# A nanobody against a four helix bundle protein

The target is a four helix bundle protein from the Terrabacteria group.

Target sequence: MNEDQLKERTKQLAIKSIQVVQDLPSDSTVQVLGRQLVRSATSVGANYRAACRARSGPEMLAKLGLVVEEADESQYWLELLAEVLNDRSDDFAPLHREFNEIVAICVASRKSLHRRLSETRGERE

Starting nanobody, numbered sequentially along the chain: QVQLVESGGGLVQAGGSLRLSCAASGFTKIDAYIYWYRQAPGKEREWVAAINLEDGKTRYADSVKGRFTISRDNAKNTVYLQMNSLKPEDTAVYYCNVRIWDSETGLSKYWGQGTQVTVSA

The two are predicted to dock like this:
Amino acid sequence: MNEDQLKERTKQLAIKSIQVVQDLPSDSTVQVLGRQLVRSATSVGANYRAACRARSGPEMLAKLGLVVEEADESQYWLELLAEVLNDRSDDFAPLHREFNEIVAICVASRKSLHRRLSETRGERE
Amino acid sequence: QVQLVESGGGLVQAGGSLRLSCAASGFTKIDAYIYWYRQAPGKEREWVAAINLEDGKTRYADSVKGRFTISRDNAKNTVYLQMNSLKPEDTAVYYCNVRIWDSETGLSKYWGQGTQVTVSA
């Protein structure tokens, strides 16, 4: 249930990031930032899907770590775009907010999983 | 259905004032923003001011800071641009633009038809 919701949420976030990038000015510096954002934003969803298919707890921890890294990187590209394009900077704020929420969710999920793995190993005597 | 209607443009002498209105309805005020842009003949469209319809936070282009004030009346679905100390270089068609972020469809942008402002020397 929560995994399916987050898979869909991260997919939609990637699609919306692509839509924003498609509307960027043709300036070469701005286009570079846009390409960076598309790469990192689409990687968030891809890595989350991989985390959901992980065959071990350690694998899932690692994949969730990648989700956090890519979401944080996406926030960085959005921050740079907002600074460079102050005439439309509010176009980036909703995306930035959503990536921040993905980070918070995945950090919490990693903490919970790490604790469960520690408890499970303690039970294997 | 999103509807945008600008009004309040006209001819004014330099140093004068005008207040533009943007009647904007058909959308929720969450993650919604109103921008004013202007375009003089032969020039690119230029950003003037923006307001967040949810929290009222405002931003201004450097060229109009201290002279223009954007404000809102959400109960009347109207955004205002008070333009003081007008200069001939403020002559342009002024456009109201709404930017709406929807969690399902993403960012949407809608433009009004524009209202002419002419500032004579």

Every structure and effect on binding described here was predicted by computation, not measured.

## CDR1 and the target's Asp90 and Arg97

The first variant carried Tyr33→Lys, replacing a binder ring that lay against target Asp90. The predicted outcome was a steep decline in binding relative to the starting design, which remained the incumbent, or best design so far. No reliable pose emerged. Lysine could in principle pair with aspartate, but charge apparently could not replace the ring.

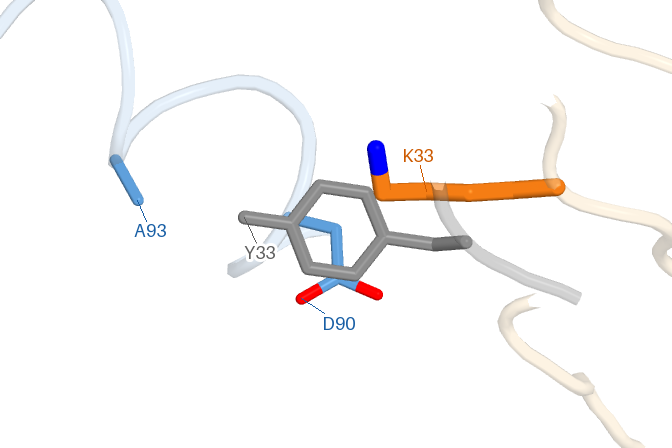
Tyr33→Lys near target Asp90 and Ala93, with the old side chain gray, the new one orange and target residues blue. In every panel, a dashed line is a polar contact in that particular model; the discussion ignores those that don't recur across predictions.

Tyr33→Trp put a larger ring at the same contact with Asp90. It was predicted to be highly detrimental to binding. The complex could not be modelled with confidence, leaving the cause unclear.

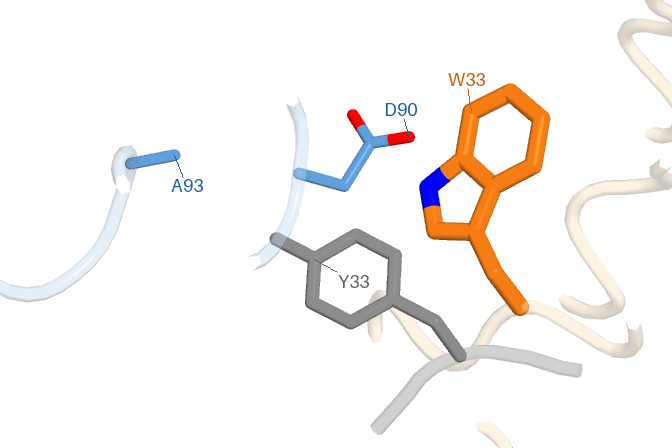
Tyr33→Trp beside target Asp90 and Ala93.

Binder Asp31 formed a salt bridge with target Arg97. With Asp31→Tyr, predicted affinity was lost relative to the incumbent. The pose was uncertain, but removing the charge that complemented the arginine was a plausible cause.

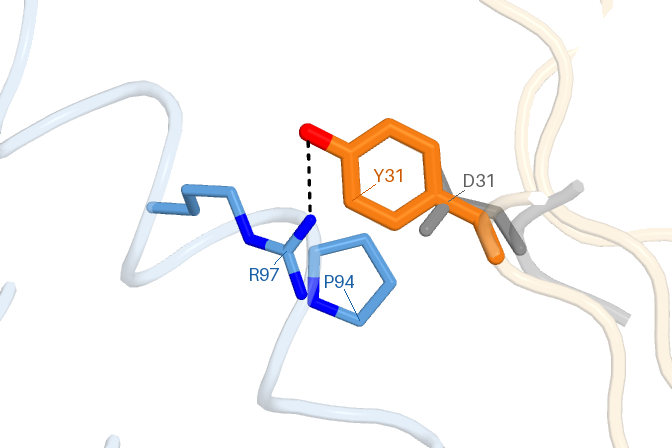
Asp31→Tyr near target Pro94 and Arg97.

## CDR3 and the surface around target Lys16 and Pro94

Binder Gly106 only brushed target Lys16 and Gln19. In the Gly106→Ser variant, predicted recognition was far poorer than in the incumbent. No dependable pose was found. Glycine permits backbone angles that other residues disfavor, and the loop may have needed them.

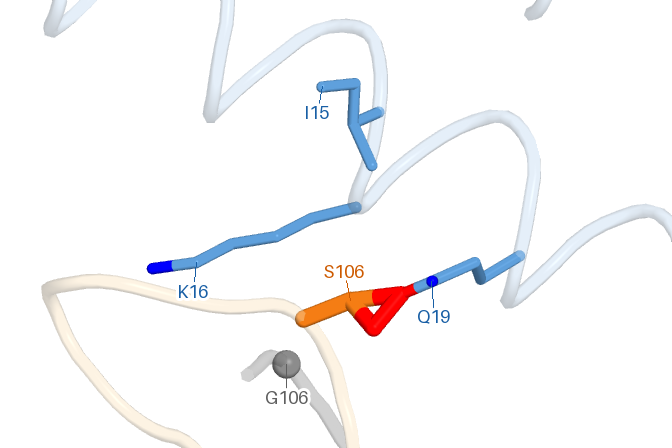
Gly106→Ser near target Ile15, Lys16 and Gln19.

Trp101→Val shrank a binder side chain that rested on target Lys16, Val20, Pro94 and Leu95. This variant was predicted to perform much worse than the incumbent. Its placement was uncertain; valine was probably too short to cover this largely nonpolar patch.

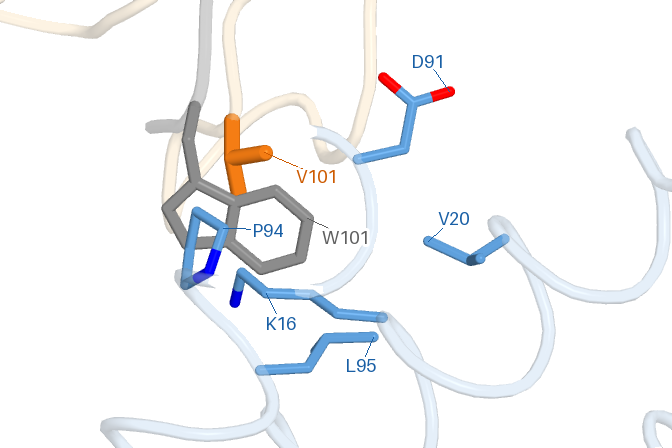
Trp101→Val laid onto the earlier pose, with target Lys16, Val20, Asp91, Pro94 and Leu95.

Next came Leu107→Trp, where the binder's leucine lay against target Asp91. The computed outcome was improved binding, and this variant became the incumbent. Tryptophan packed against Asp90, Asp91 and Pro94 and hydrogen-bonded to the Asp91 backbone. Its indole, offering both a broad face and an NH donor, probably suited this mixed surface. Meanwhile, a hydrogen bond to target Lys16 passed from the backbone of binder Ser103 to that of Glu104.

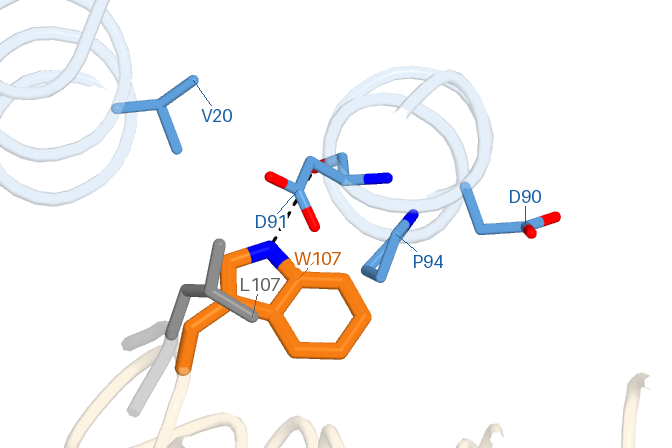
Leu107→Trp with target Val20, Asp90, Asp91 and Pro94.

Binder Ser103 now only grazed target Lys16. Ser103→Trp was predicted to benefit binding, and it joined Trp107 in a new incumbent. The ring lay against target Leu13, Lys16, Pro94, Leu95 and Glu98, and position 103 reclaimed the backbone hydrogen bond to Lys16 from Glu104. The gain likely came from burying nonpolar surface that serine could not reach.

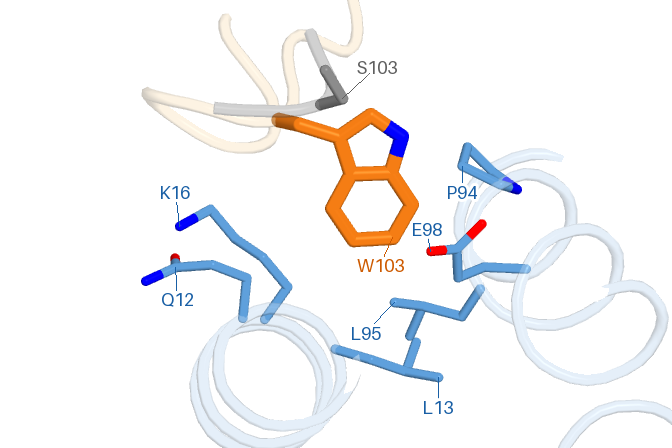
Ser103→Trp with target Gln12, Leu13, Lys16, Pro94, Leu95 and Glu98.

Gly106→Arg lengthened a binder residue that had only slight contact with target Lys16. As a result, predicted affinity fell sharply. Arginine packed against target Gln19, and binder Trp101 gained contact with Val20, so the contacts did not explain the loss. Since serine had also fared badly, the loop probably depended on glycine itself.

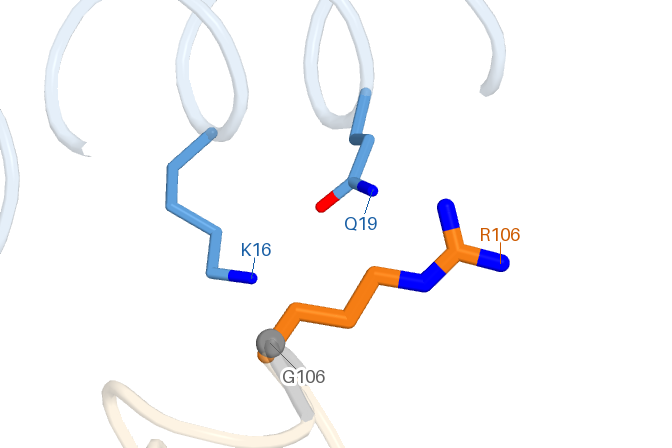
Gly106→Arg near target Lys16 and Gln19.

Binder Trp101 covered target Lys16, Pro94 and Leu95 in the incumbent. In the Trp101→Tyr variant, modelled recognition was poorer. Tyrosine kept only Pro94, while binder Trp103 lost that proline and binder Arg59 lost its hydrogen bond to target Ser89. Together with the valine result, this suggested that the patch needed tryptophan's full breadth.

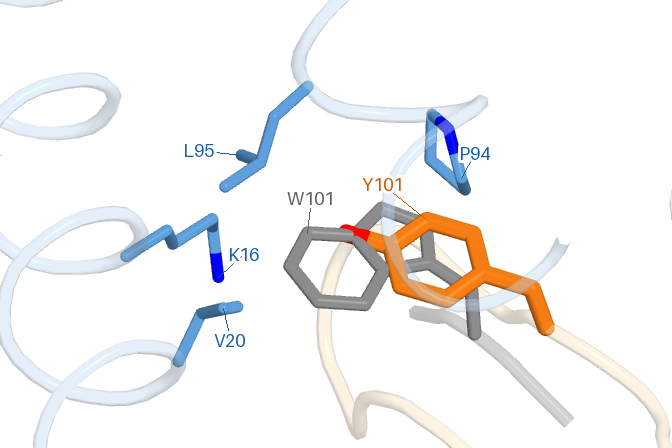
Trp101→Tyr with target Lys16, Val20, Pro94 and Leu95.

Thr105→Asn altered a binder residue that scarcely reached target Lys16. The variant was predicted to perform on par with the incumbent and was not retained. Asparagine stayed equally peripheral, which probably explained the tolerance, although binder Trp103 lost its contact with Pro94.

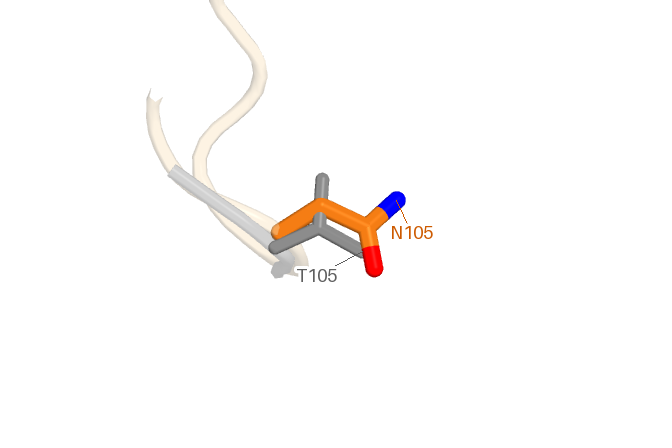
Thr105→Asn, with no target residue close enough to be drawn.

Trp107→Lys replaced the binder ring that packed on target Asp90, Asp91 and Pro94 and hydrogen-bonded to the Asp91 backbone. The predicted outcome was a decline in binding. Despite the nearby aspartates, lysine found no stable partner, and the pose shifted. Binder Thr28 and Ile30 gained hydrogen bonds to target Arg97, but the Asp31 salt bridge and some packing by Tyr33 and Tyr35 disappeared. The indole had probably helped seat the whole nanobody.

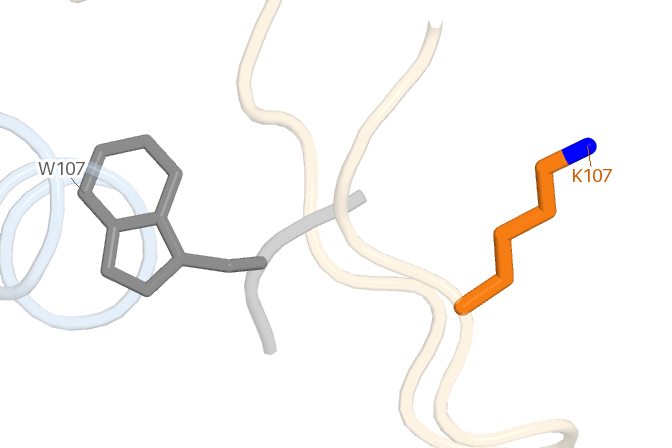
Trp107→Lys with the old binder laid onto the new pose and no target residue near enough to be drawn.

## The polar contacts from target Asn86 to Arg97

Tyr33→Trp was tried again at the contact with target Asp90, now with Trp103 and Trp107 in the binder. It was predicted to be roughly neutral for binding, and the incumbent stood. Tryptophan hydrogen-bonded to Asp90 and packed against both it and Pro94. Perhaps the remodelled CDR3 held the complex well enough to accommodate it. A substitution's predicted effect can thus depend on its background.

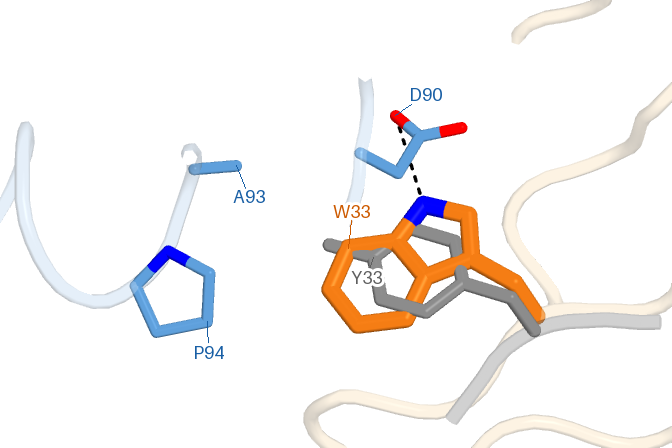
Tyr33→Trp with target Asp90, Ala93 and Pro94.

Binder Arg99 formed a salt bridge with target Asp91 while sitting near the like-charged Arg88. With Arg99→Lys, computed affinity dropped. The salt bridge survived, and the close approach to Arg88 disappeared. However, binder Tyr35 lost its packing on Arg88, and Tyr35 and Tyr37 lost hydrogen bonds to the target backbone at Asp90 and Asp87, respectively. Arginine's flat guanidinium group may have organized these neighbors in a way lysine could not.

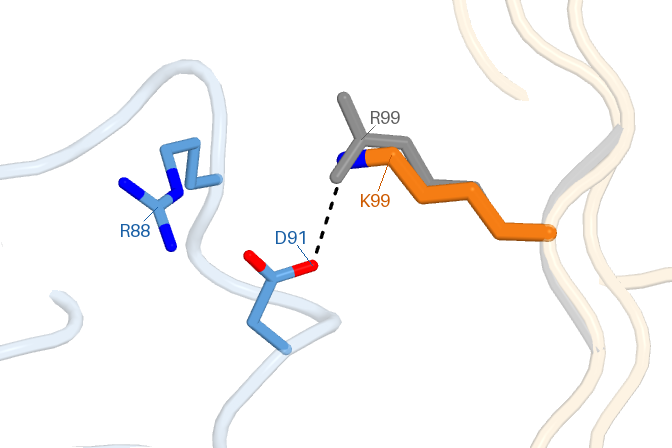
Arg99→Lys with target Arg88 and Asp91.

Asp31→Ala removed the binder carboxylate paired with target Arg97. Predicted recognition was poorer than in the incumbent. Alanine made no lasting contact, and binder Trp103 lost Pro94. With both a large and a small uncharged replacement disfavored, the salt bridge seemed to be what mattered.

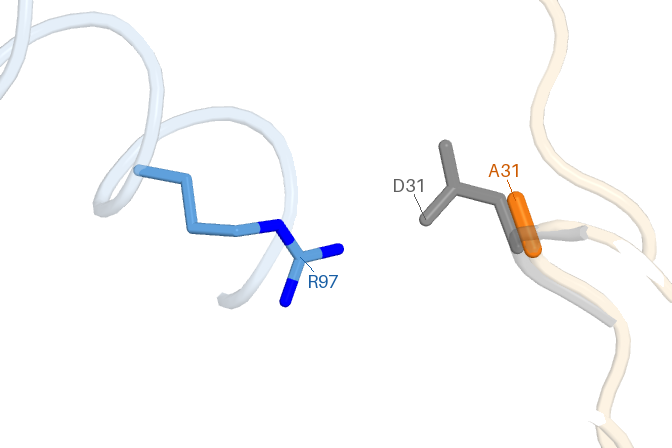
Asp31→Ala opposite target Arg97.

Arg59→Gln changed a CDR2 residue that hydrogen-bonded to target Ser89 and the Asn86 backbone and formed a salt bridge with Asp90. The variant was predicted to perform worse than the incumbent. Glutamine hydrogen-bonded to Ser89 and Asp90 but missed Asn86, and binder Trp103 again lost Pro94. A shorter, neutral donor apparently could not match arginine's reach and charge.

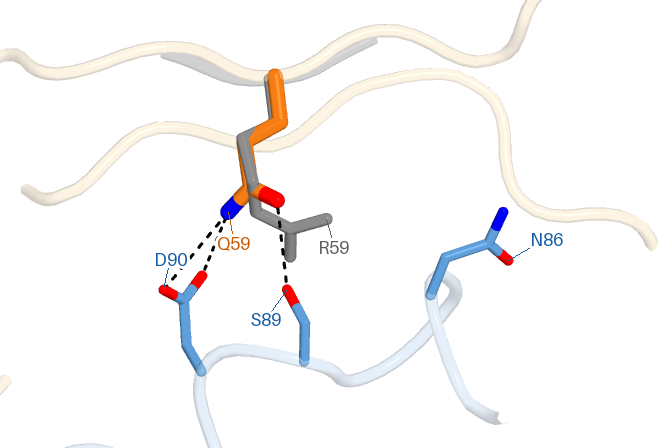
Arg59→Gln with target Asn86, Ser89 and Asp90.

Tyr35→Phe removed the hydroxyl from a binder residue that packed on target Arg88 and Asp90 and hydrogen-bonded to both the side chain and backbone of Asp90. The modelled outcome was a decline in binding. Phenylalanine kept only the packing on Asp90. Elsewhere in the binder, Tyr37 lost its hydrogen bond to Asp87, Trp107 its packing on Asp90, and Lys109 its salt bridge with Asp91. The hydroxyl likely anchored a wider network.

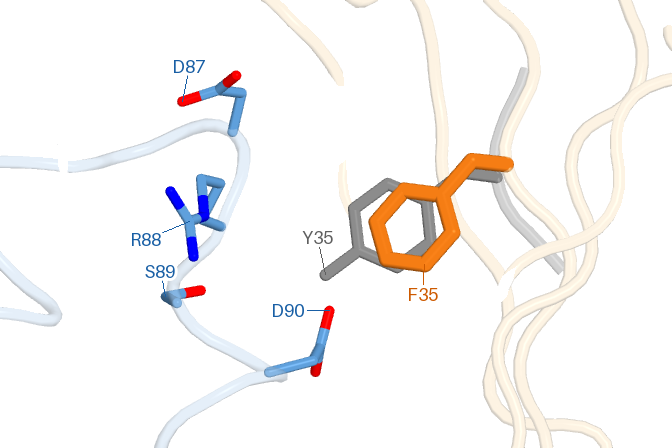
Tyr35→Phe with target Asp87, Arg88, Ser89 and Asp90.

Tyr33→Leu exchanged the binder ring lying on target Asp90 for a branched aliphatic side chain. It was predicted to be severely detrimental to binding. Leucine still touched Asp90, but binder Tyr35 lost its packing and hydrogen bonds there and bonded to Asp91 instead; Trp101 gained contact with Val20. An aromatic residue at position 33 may have been needed to keep Tyr35 in place.

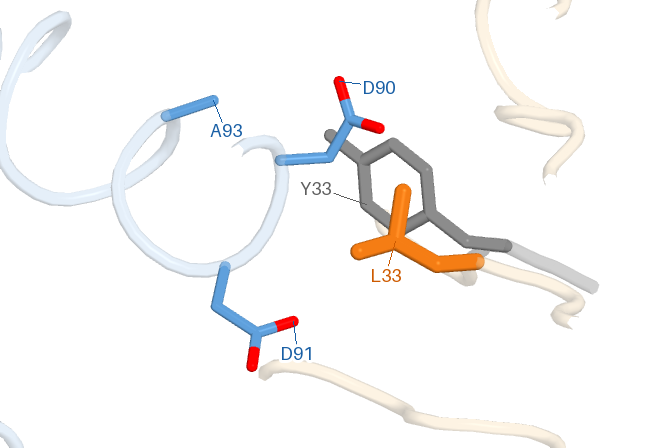
Tyr33→Leu with target Asp90, Asp91 and Ala93.

## What this target wants from a binder

The best design carried Ser103→Trp/Leu107→Trp. It was predicted to bind far better than the starting nanobody, with a confidently modelled interface.

Final sequence: QVQLVESGGGLVQAGGSLRLSCAASGFTKIDAYIYWYRQAPGKEREWVAAINLEDGKTRYADSVKGRFTISRDNAKNTVYLQMNSLKPEDTAVYYCNVRIWDWETGWSKYWGQGTQVTVSA

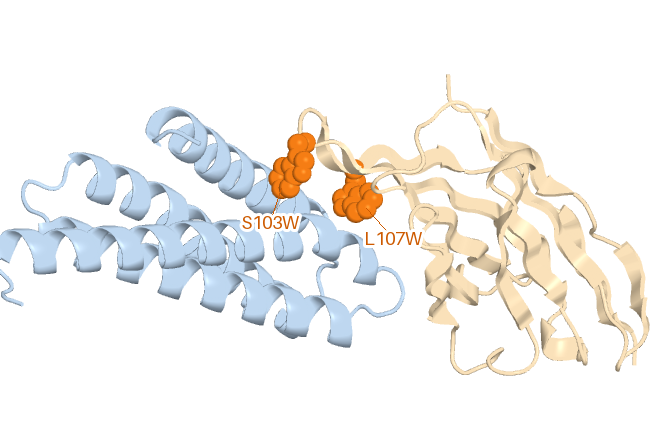
The final complex, with the target pale blue, the binder pale orange and the side chains that differ from the start as orange spheres.

The predictions favored tryptophan at binder positions 101, 103 and 107, covering the helical surface around target Leu13, Lys16, Pro94 and Leu95 and extending to Asp90 and Asp91. They also favored glycine at 106, while position 105 tolerated another small polar residue.

On the polar side, they favored binder Tyr35 with its hydroxyl on Asp90, Arg59 and Arg99 paired with Asp90 and Asp91, and Asp31 opposite Arg97. Position 33 preferred an aromatic ring, with tyrosine the safer choice across backgrounds. Binder Tyr37, Trp47 and Lys109 also contacted the target but were never varied.

The predictions argued against shrinking Trp101, adding a side chain at 106, neutralizing positions 31 or 59, and assuming that Tyr35→Phe or Arg99→Lys would be harmless. They also disfavored trading a ring for lysine merely because the target had an aspartate nearby.